Client: The target is 8-oxo-dGTP diphosphatase from Allobacillus: MEMKMKIRQMAVALLYKNGKVLFVQRDEHRTLLPGYLVPVGGHIEPGELNEPAQACVREIYEETGIREEEIDGLRLKYIIYRMKDEEVRVQYMFVGDVLTDRKLVNSDDEELVWLSSNELQNKKVTYACYSAVRHFEELGIQDDEIYLGTMNRLDGELHMSWAMLQDG

The starting minibinder is: MSAYEKAYEFLKKVYGKILTEKEIREIADYIDHLLSADLPGGNEETAKERTLAYIARIRKDPKYKELADFVEELYNEKFNN

Computed backbone of the complex, before any changes:
Amino acid sequence: MEMKMKIRQMAVALLYKNGKVLFVQRDEHRTLLPGYLVPVGGHIEPGELNEPAQACVREIYEETGIREEEIDGLRLKYIIYRMKDEEVRVQYMFVGDVLTDRKLVNSDDEELVWLSSNELQNKKVTYACYSAVRHFEELGIQDDEIYLGTMNRLDGELHMSWAMLQDG
Amino acid sequence: MSAYEKAYEFLKKVYGKILTEKEIREIADYIDHLLSADLPGGNEETAKERTLAYIARIRKDPKYKELADFVEELYNEKFNN
């Protein structure tokens, strides 16, 4: 019998400059895609399944024009797992510091915005993104370790559990 | 099939000539987030409210009536079974 469990994988970048994270703001006036904030990122392509860093660099360039050499210390920081609709959802979240001061241009009419943690408190981002940004600023920034997150709904609310993932 | 996969396939089939692959994935992601209450303040009640609001919003444009009907089918499958 063939197993039918599917895995959907995303690569996400938490790009920092001057204490703020770079987001793509969806245009709230568009009919099909009302505005909310997403970090830079996207789906991992079939040729990138073991290469989430490659997918992340590709998405950063496609969405912002920022090249890998313009980012200091880009590294995998979070791997987040969630079960949804009997499908495993995986987000590989990278962190890095943007070095360039040049104006960033998004060719898709979506706005690129730099936001502080306080601005994220107004509920404009997914729980996974908010949880990762908070963990990074409170604890994760203090080391180079990767953290594994399991995201579950408990009593109707999303909850994140973090565990350090170390090389053995 | 997941809500994401159903939405992606529908959008590709019906709107693939006027929407880019990136737009299709983004819209499918959004529909998936609505139905599963992934956005802040998300629970069953707000998922219903937000999804119905989205359906009403996209139904205002006759070009997207088929999408509105499709999202309503997903809504009913999720919340009215």

Consultant: All structures and binding outcomes here are computed predictions, not measurements.

Client: What do Glu26Asp and Asp32Tyr do to the binder?

Consultant: They are expected to reduce affinity. Asp26 keeps the salt bridge to target Arg26 but loses Leu33. Tyr32 trades salt bridges with target Lys84 and Arg89 for packing and a hydrogen bond, perhaps a poor exchange beside positive charges.

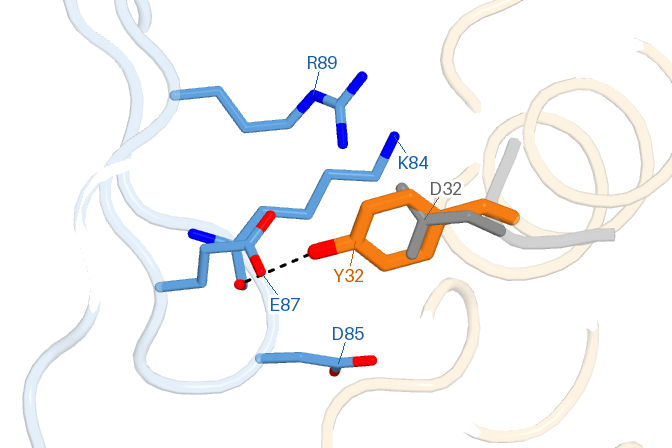
Asp32Tyr near target Lys84, Asp85 and Arg89, with the old side chain gray, the new orange and target residues blue. These views use one predicted model apiece and draw its polar contacts as dashes; the text follows the consensus of the predictions, so the two can differ.

Client: And Ala37Gly with Asp61Glu?

Consultant: This candidate is far more likely to bind, by the model, and becomes the parent sequence. Gly37 keeps the backbone hydrogen bond to target Arg153, possibly with less loop strain. The longer Glu61 gains a hydrogen bond to target Thr31. Either could be responsible.

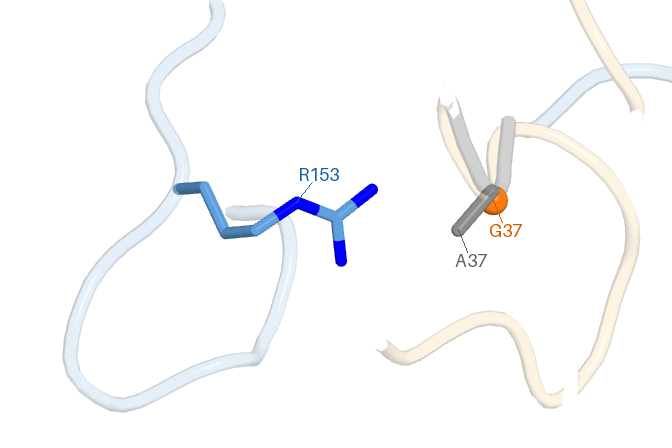
Ala37Gly beside target Arg153.

Client: What about Ile27Arg and Asp29Glu, in the second helix?

Consultant: Predicted affinity falls sharply. Arg27 still meets target Leu32 and Leu33, but brings charge to a greasy patch. Glu29 loses the salt bridge Asp29 makes with target Arg8 in the parent sequence.

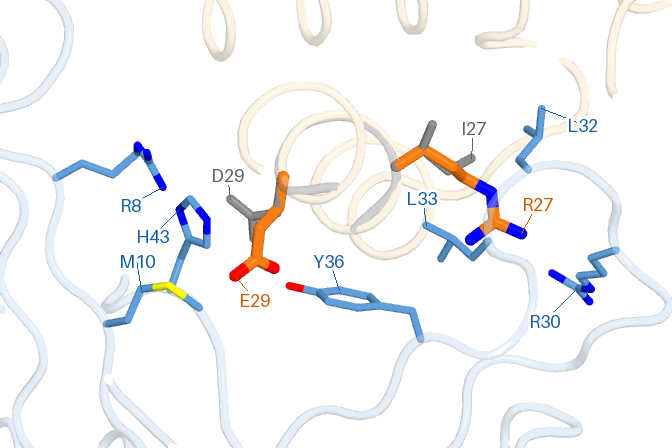
Ile27Arg and Asp29Glu with target Arg8, Leu32 and Leu33.

Client: How do Glu26His and Ser36Gly fare?

Consultant: Binding is less likely, by the model. His26 replaces the salt bridge to target Arg26 with hydrogen bonds to Arg26 and Glu28. Gly36 cannot hydrogen-bond to target Lys84 as serine does, and may loosen its helix.

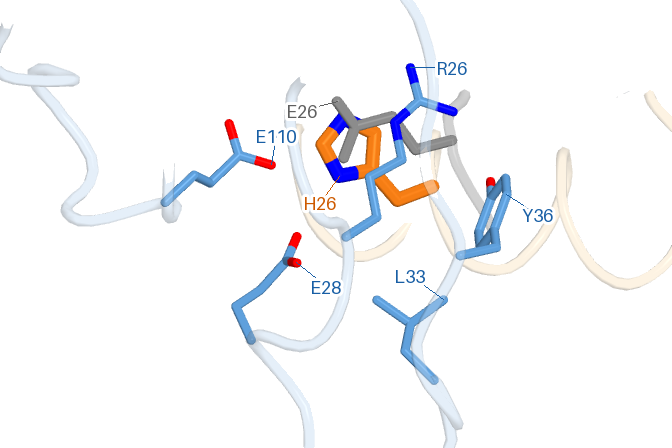
Glu26His near target Arg26, Glu28 and Leu33.

Client: Suppose we take Pro40Val and Ile58Leu?

Consultant: These are expected to enhance affinity, and both join the parent sequence. In the binder's loop, Pro40 only grazes the target, whereas Val40 nestles against target Gln121, Val125 and Tyr130. It also forms a backbone hydrogen bond with Val125, plausibly using the amide hydrogen proline lacks. Leu58 loosens contact with target Thr31, so valine seems the likelier contributor.

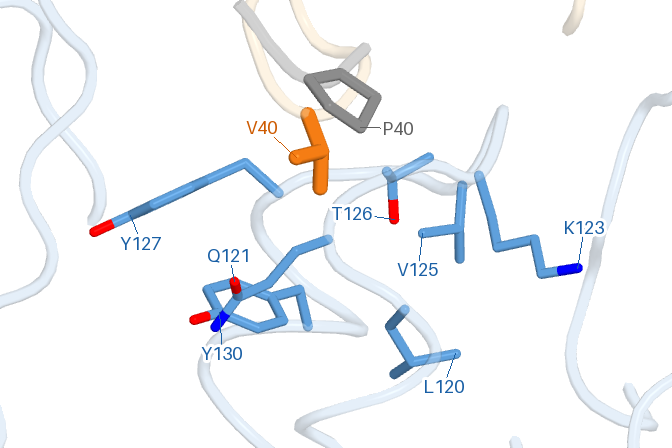
Pro40Val among target Gln121, Val125 and Tyr130.

Client: What follows from Glu26Leu and Leu67Ile?

Consultant: Predicted affinity is about level, so the parent sequence stays. Leu26 gives up the salt bridge to target Arg26 for contact with Leu33, suggesting that bridge is replaceable. Position 67 only brushes target Leu32 either way.

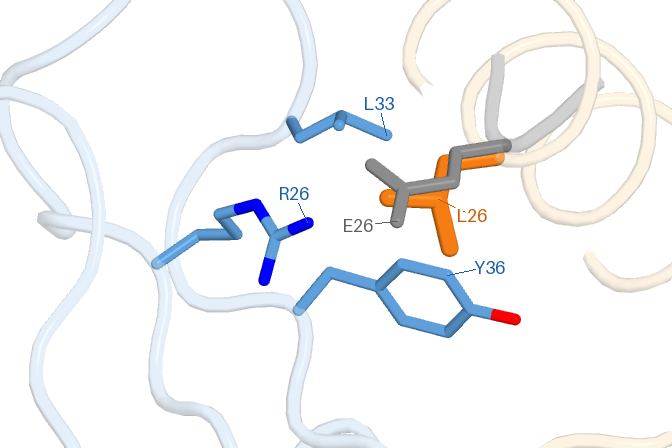
Glu26Leu near target Arg26 and Leu33.

Client: And Tyr30Phe with Glu61Asp?

Consultant: Binding is about as likely, by the model. Phe30 covers target Leu33, Pro34 and Tyr36 just as tyrosine does. Asp61 loses the hydrogen bond to target Thr31, which hints that Gly37 supplied the earlier gain.

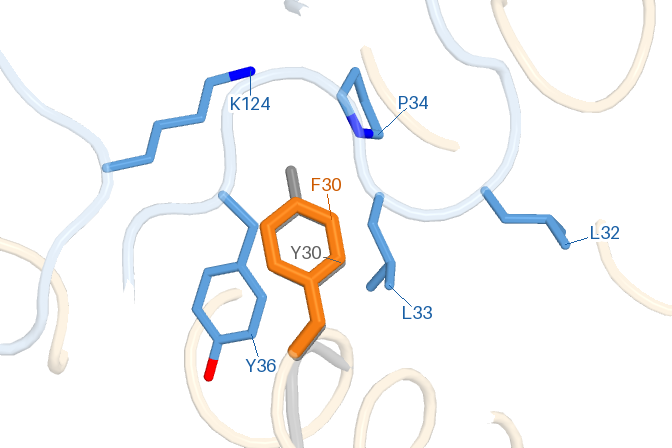
Tyr30Phe against target Leu33, Pro34 and Tyr36.

Client: How about Asn43Asp and Glu61Gln?

Consultant: The pair is expected to reduce affinity. Gln61 touches target Thr31 without the hydrogen bond, a loss tolerated before. Asp43 puts negative charge where asparagine skims target Glu157, and binder Gly42 loses its backbone hydrogen bond to target Arg153. Repulsion may be disturbing the loop.

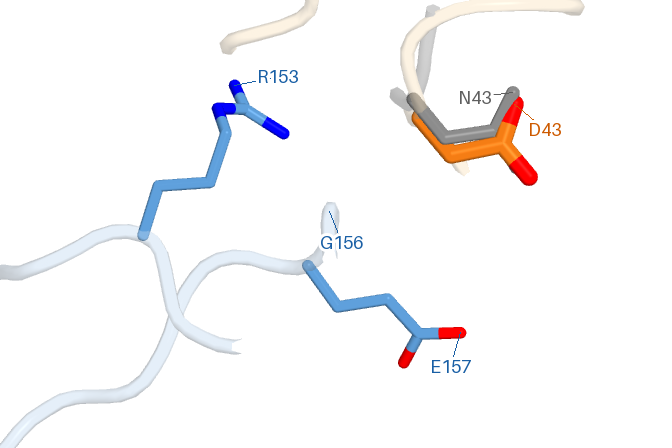
Asn43Asp near target Arg153, Gly156 and Glu157.

Client: What happens with Leu58Phe and Tyr64Ala?

Consultant: This candidate is much less likely to bind, by the model. Phe58, in the third helix, presses against target Leu32 and Pro34, where leucine makes only light contact nearby. Ala64 gives up most of tyrosine's contact with target Thr31 and Leu32. Crowding, lost packing or both could be responsible.

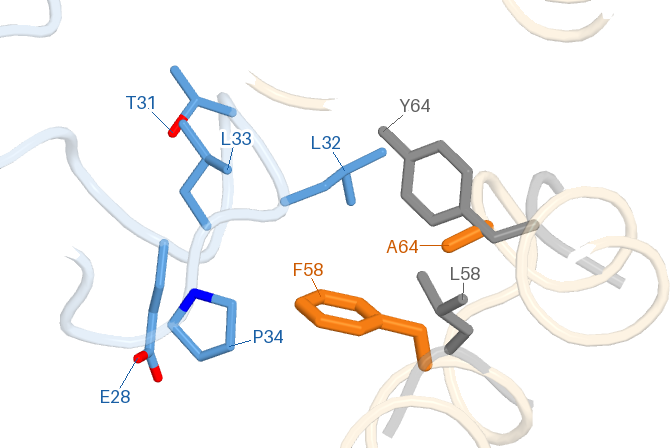
Leu58Phe and Tyr64Ala around target Thr31, Leu32 and Pro34.

Client: And Ile27Phe with Leu58Tyr?

Consultant: A large drop in affinity is predicted. Phe27 keeps isoleucine's partners, target Leu32 and Leu33, and Tyr58 adds a hydrogen bond to the backbone of target Thr31. Elsewhere, binder His33 loses target Tyr36 and binder Leu39 loses Val125, so the added bulk may shift the fit.

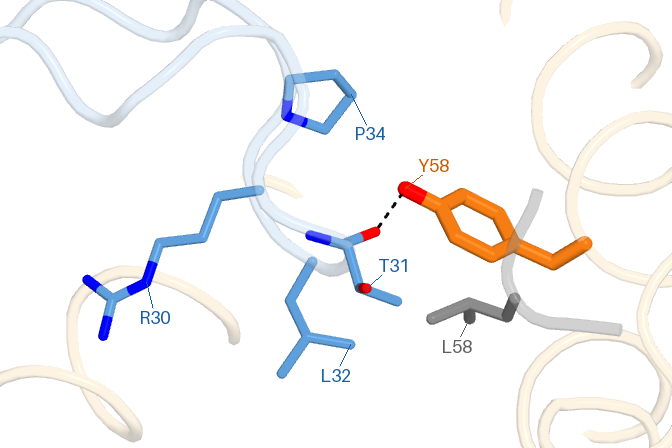
Leu58Tyr beside target Thr31 and Leu32.

Client: What do Asp32Arg and Asp38Trp bring?

Consultant: They are expected to reduce affinity. Arg32 pairs with target Glu87, but loses aspartate's salt bridges and sits near the like-charged Arg89. Trp38, in the loop, packs broadly but forfeits salt bridges to target Arg82, Lys84 and Arg153. This basic patch appears to prefer acids.

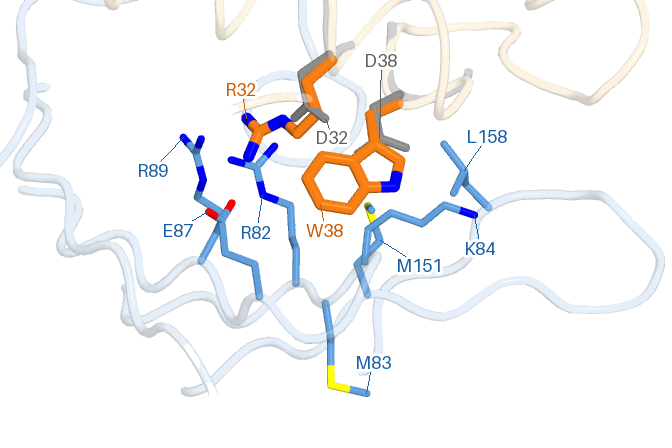
Asp38Trp and Asp32Arg among target Arg82, Lys84, Glu87 and Arg89.

Client: What of Leu39Trp and Asn43Gln?

Consultant: By the model, binding becomes far less likely. Trp39 keeps leucine's contacts with target Val125 and Thr126 and adds Tyr36 and Lys124, while Gln43 gains a hydrogen bond to target Glu157. Those gains do not explain the result, though binder Tyr4 and Arg25 both loosen their hold on target His43.

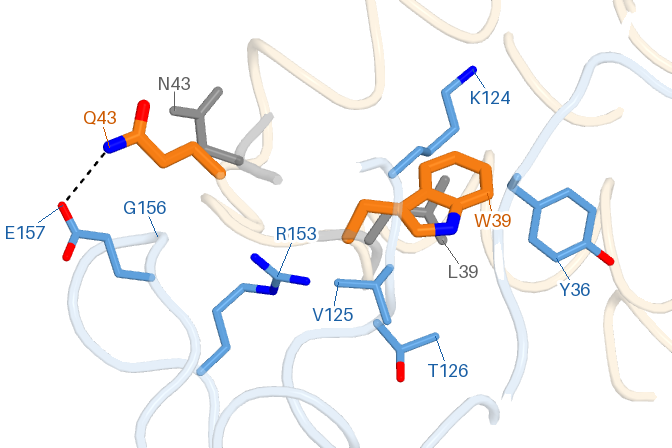
Leu39Trp and Asn43Gln with target Tyr36, Val125, Thr126 and Glu157.

Client: How does Asp38Gln with Tyr64Phe compare?

Consultant: Predicted affinity is lower. Phe64 preserves the contacts with target Thr31 and Leu32. Gln38 hydrogen-bonds to target Arg82 but cannot form salt bridges, making the missing charge the likelier cause.

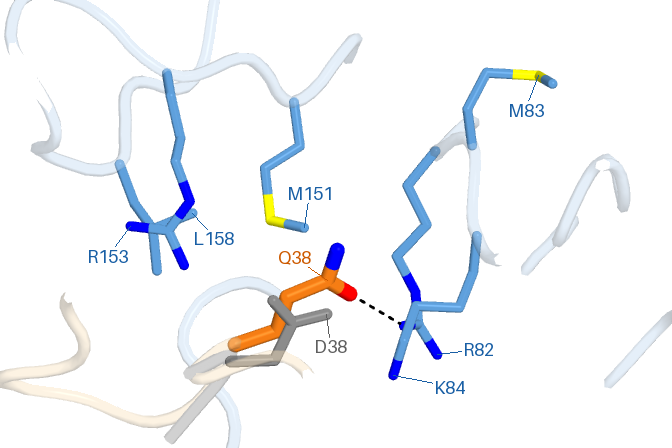
Asp38Gln near target Arg82, Lys84 and Arg153.

Client: And Asp38Tyr with Tyr64Asn?

Consultant: These are expected to reduce affinity greatly. Tyr38 lies against target Arg82, Lys84 and Met151 and hydrogen-bonds to the Met83 backbone, but aspartate's salt bridges are gone. Asn64 also loses target Thr31 and scarcely reaches Leu32.

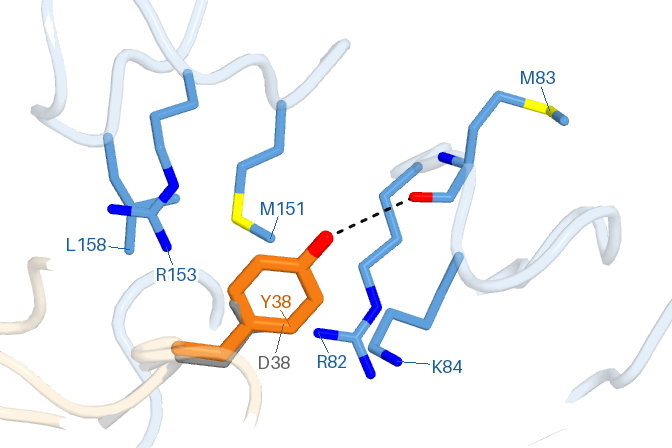
Asp38Tyr among target Arg82, Met83, Lys84 and Met151.

Client: What about Tyr30Phe with Tyr64Gln?

Consultant: Little change in affinity is expected. Phe30 again keeps the ring contacts. Gln64 sheds most contact with target Thr31 and Leu32, much as alanine and asparagine do. That suggests the earlier large losses owe more to Phe58 and Tyr38.

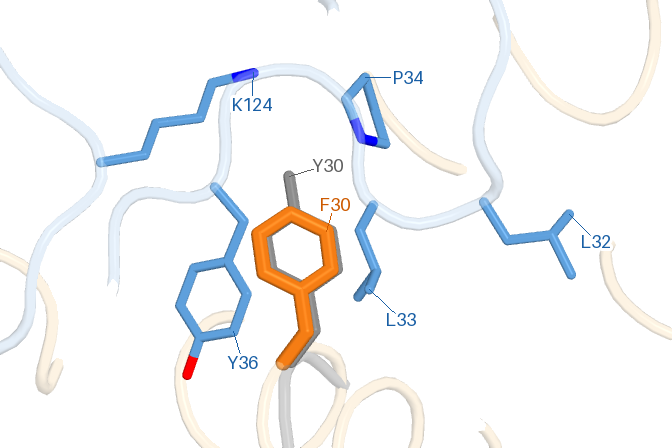
Tyr30Phe beside target Leu33, Pro34 and Tyr36.

Client: And Arg25Lys with Tyr30Phe?

Consultant: The modelled likelihood of binding holds roughly steady. Lys25 still rests against target His43 but loses the salt bridge to Glu45, which seems dispensable. Phe30 retains its usual partners.

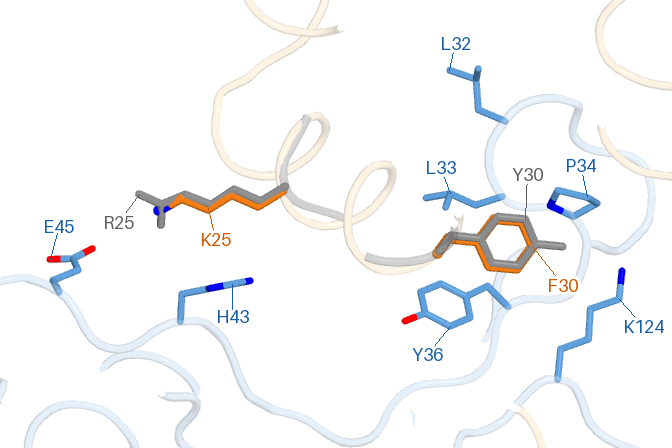
Tyr30Phe and Arg25Lys with target Pro34, Tyr36, His43 and Glu45.

Client: What do Ile27Val and Glu61Ala do?

Consultant: Predicted affinity stays about the same. The smaller, still hydrophobic Val27 keeps target Leu32 and Leu33. Ala61 drops the hydrogen bond to target Thr31, again at no apparent cost.

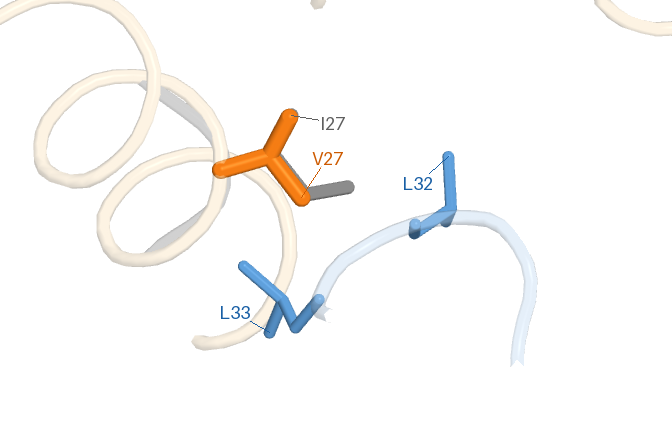
Ile27Val against target Leu32 and Leu33.

Client: Which design comes out best?

Consultant: The parent sequence carrying Ala37Gly, Pro40Val, Ile58Leu and Asp61Glu. By the model, it is far more likely to bind than the start, with a confidently predicted interface: MSAYEKAYEFLKKVYGKILTEKEIREIADYIDHLLSGDLVGGNEETAKERTLAYIARLRKEPKYKELADFVEELYNEKFNN

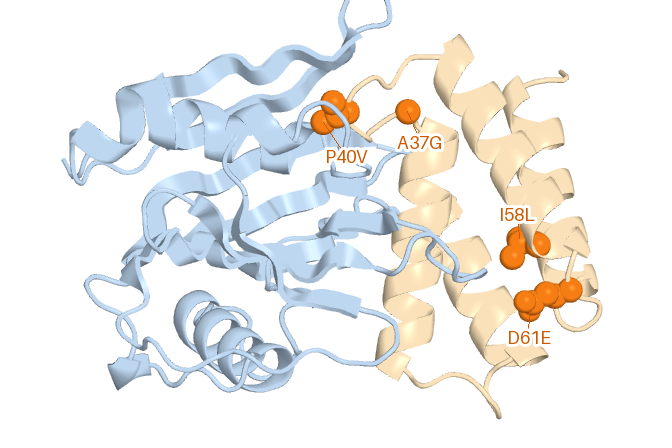
The final complex, with the target pale blue, the binder pale orange and side chains that differ from the start as orange spheres.

Client: So what does this target want from a binder?

Consultant: The predictions favor aspartates at binder positions 32 and 38, facing the target's basic patch of Arg82, Lys84, Arg89 and Arg153. They favor a loop with Gly37, Leu39 and Val40, combining hydrophobic contact around target Val125 with backbone hydrogen bonds. Target Leu32, Leu33 and Pro34 appear to suit isoleucine or valine at binder position 27 and tyrosine or phenylalanine at 30. Binder Tyr54 and Arg57 hydrogen-bond to that target loop's backbone, though neither is varied here.

Binder positions 25, 26, 61 and 64 tolerate some substitutions. The predictions argue against removing either aspartate's charge, placing aromatic rings at 27, 39 or 58, or adding charge at 27 or 43. Because the mutations come in pairs, these preferences remain inferences about individual positions.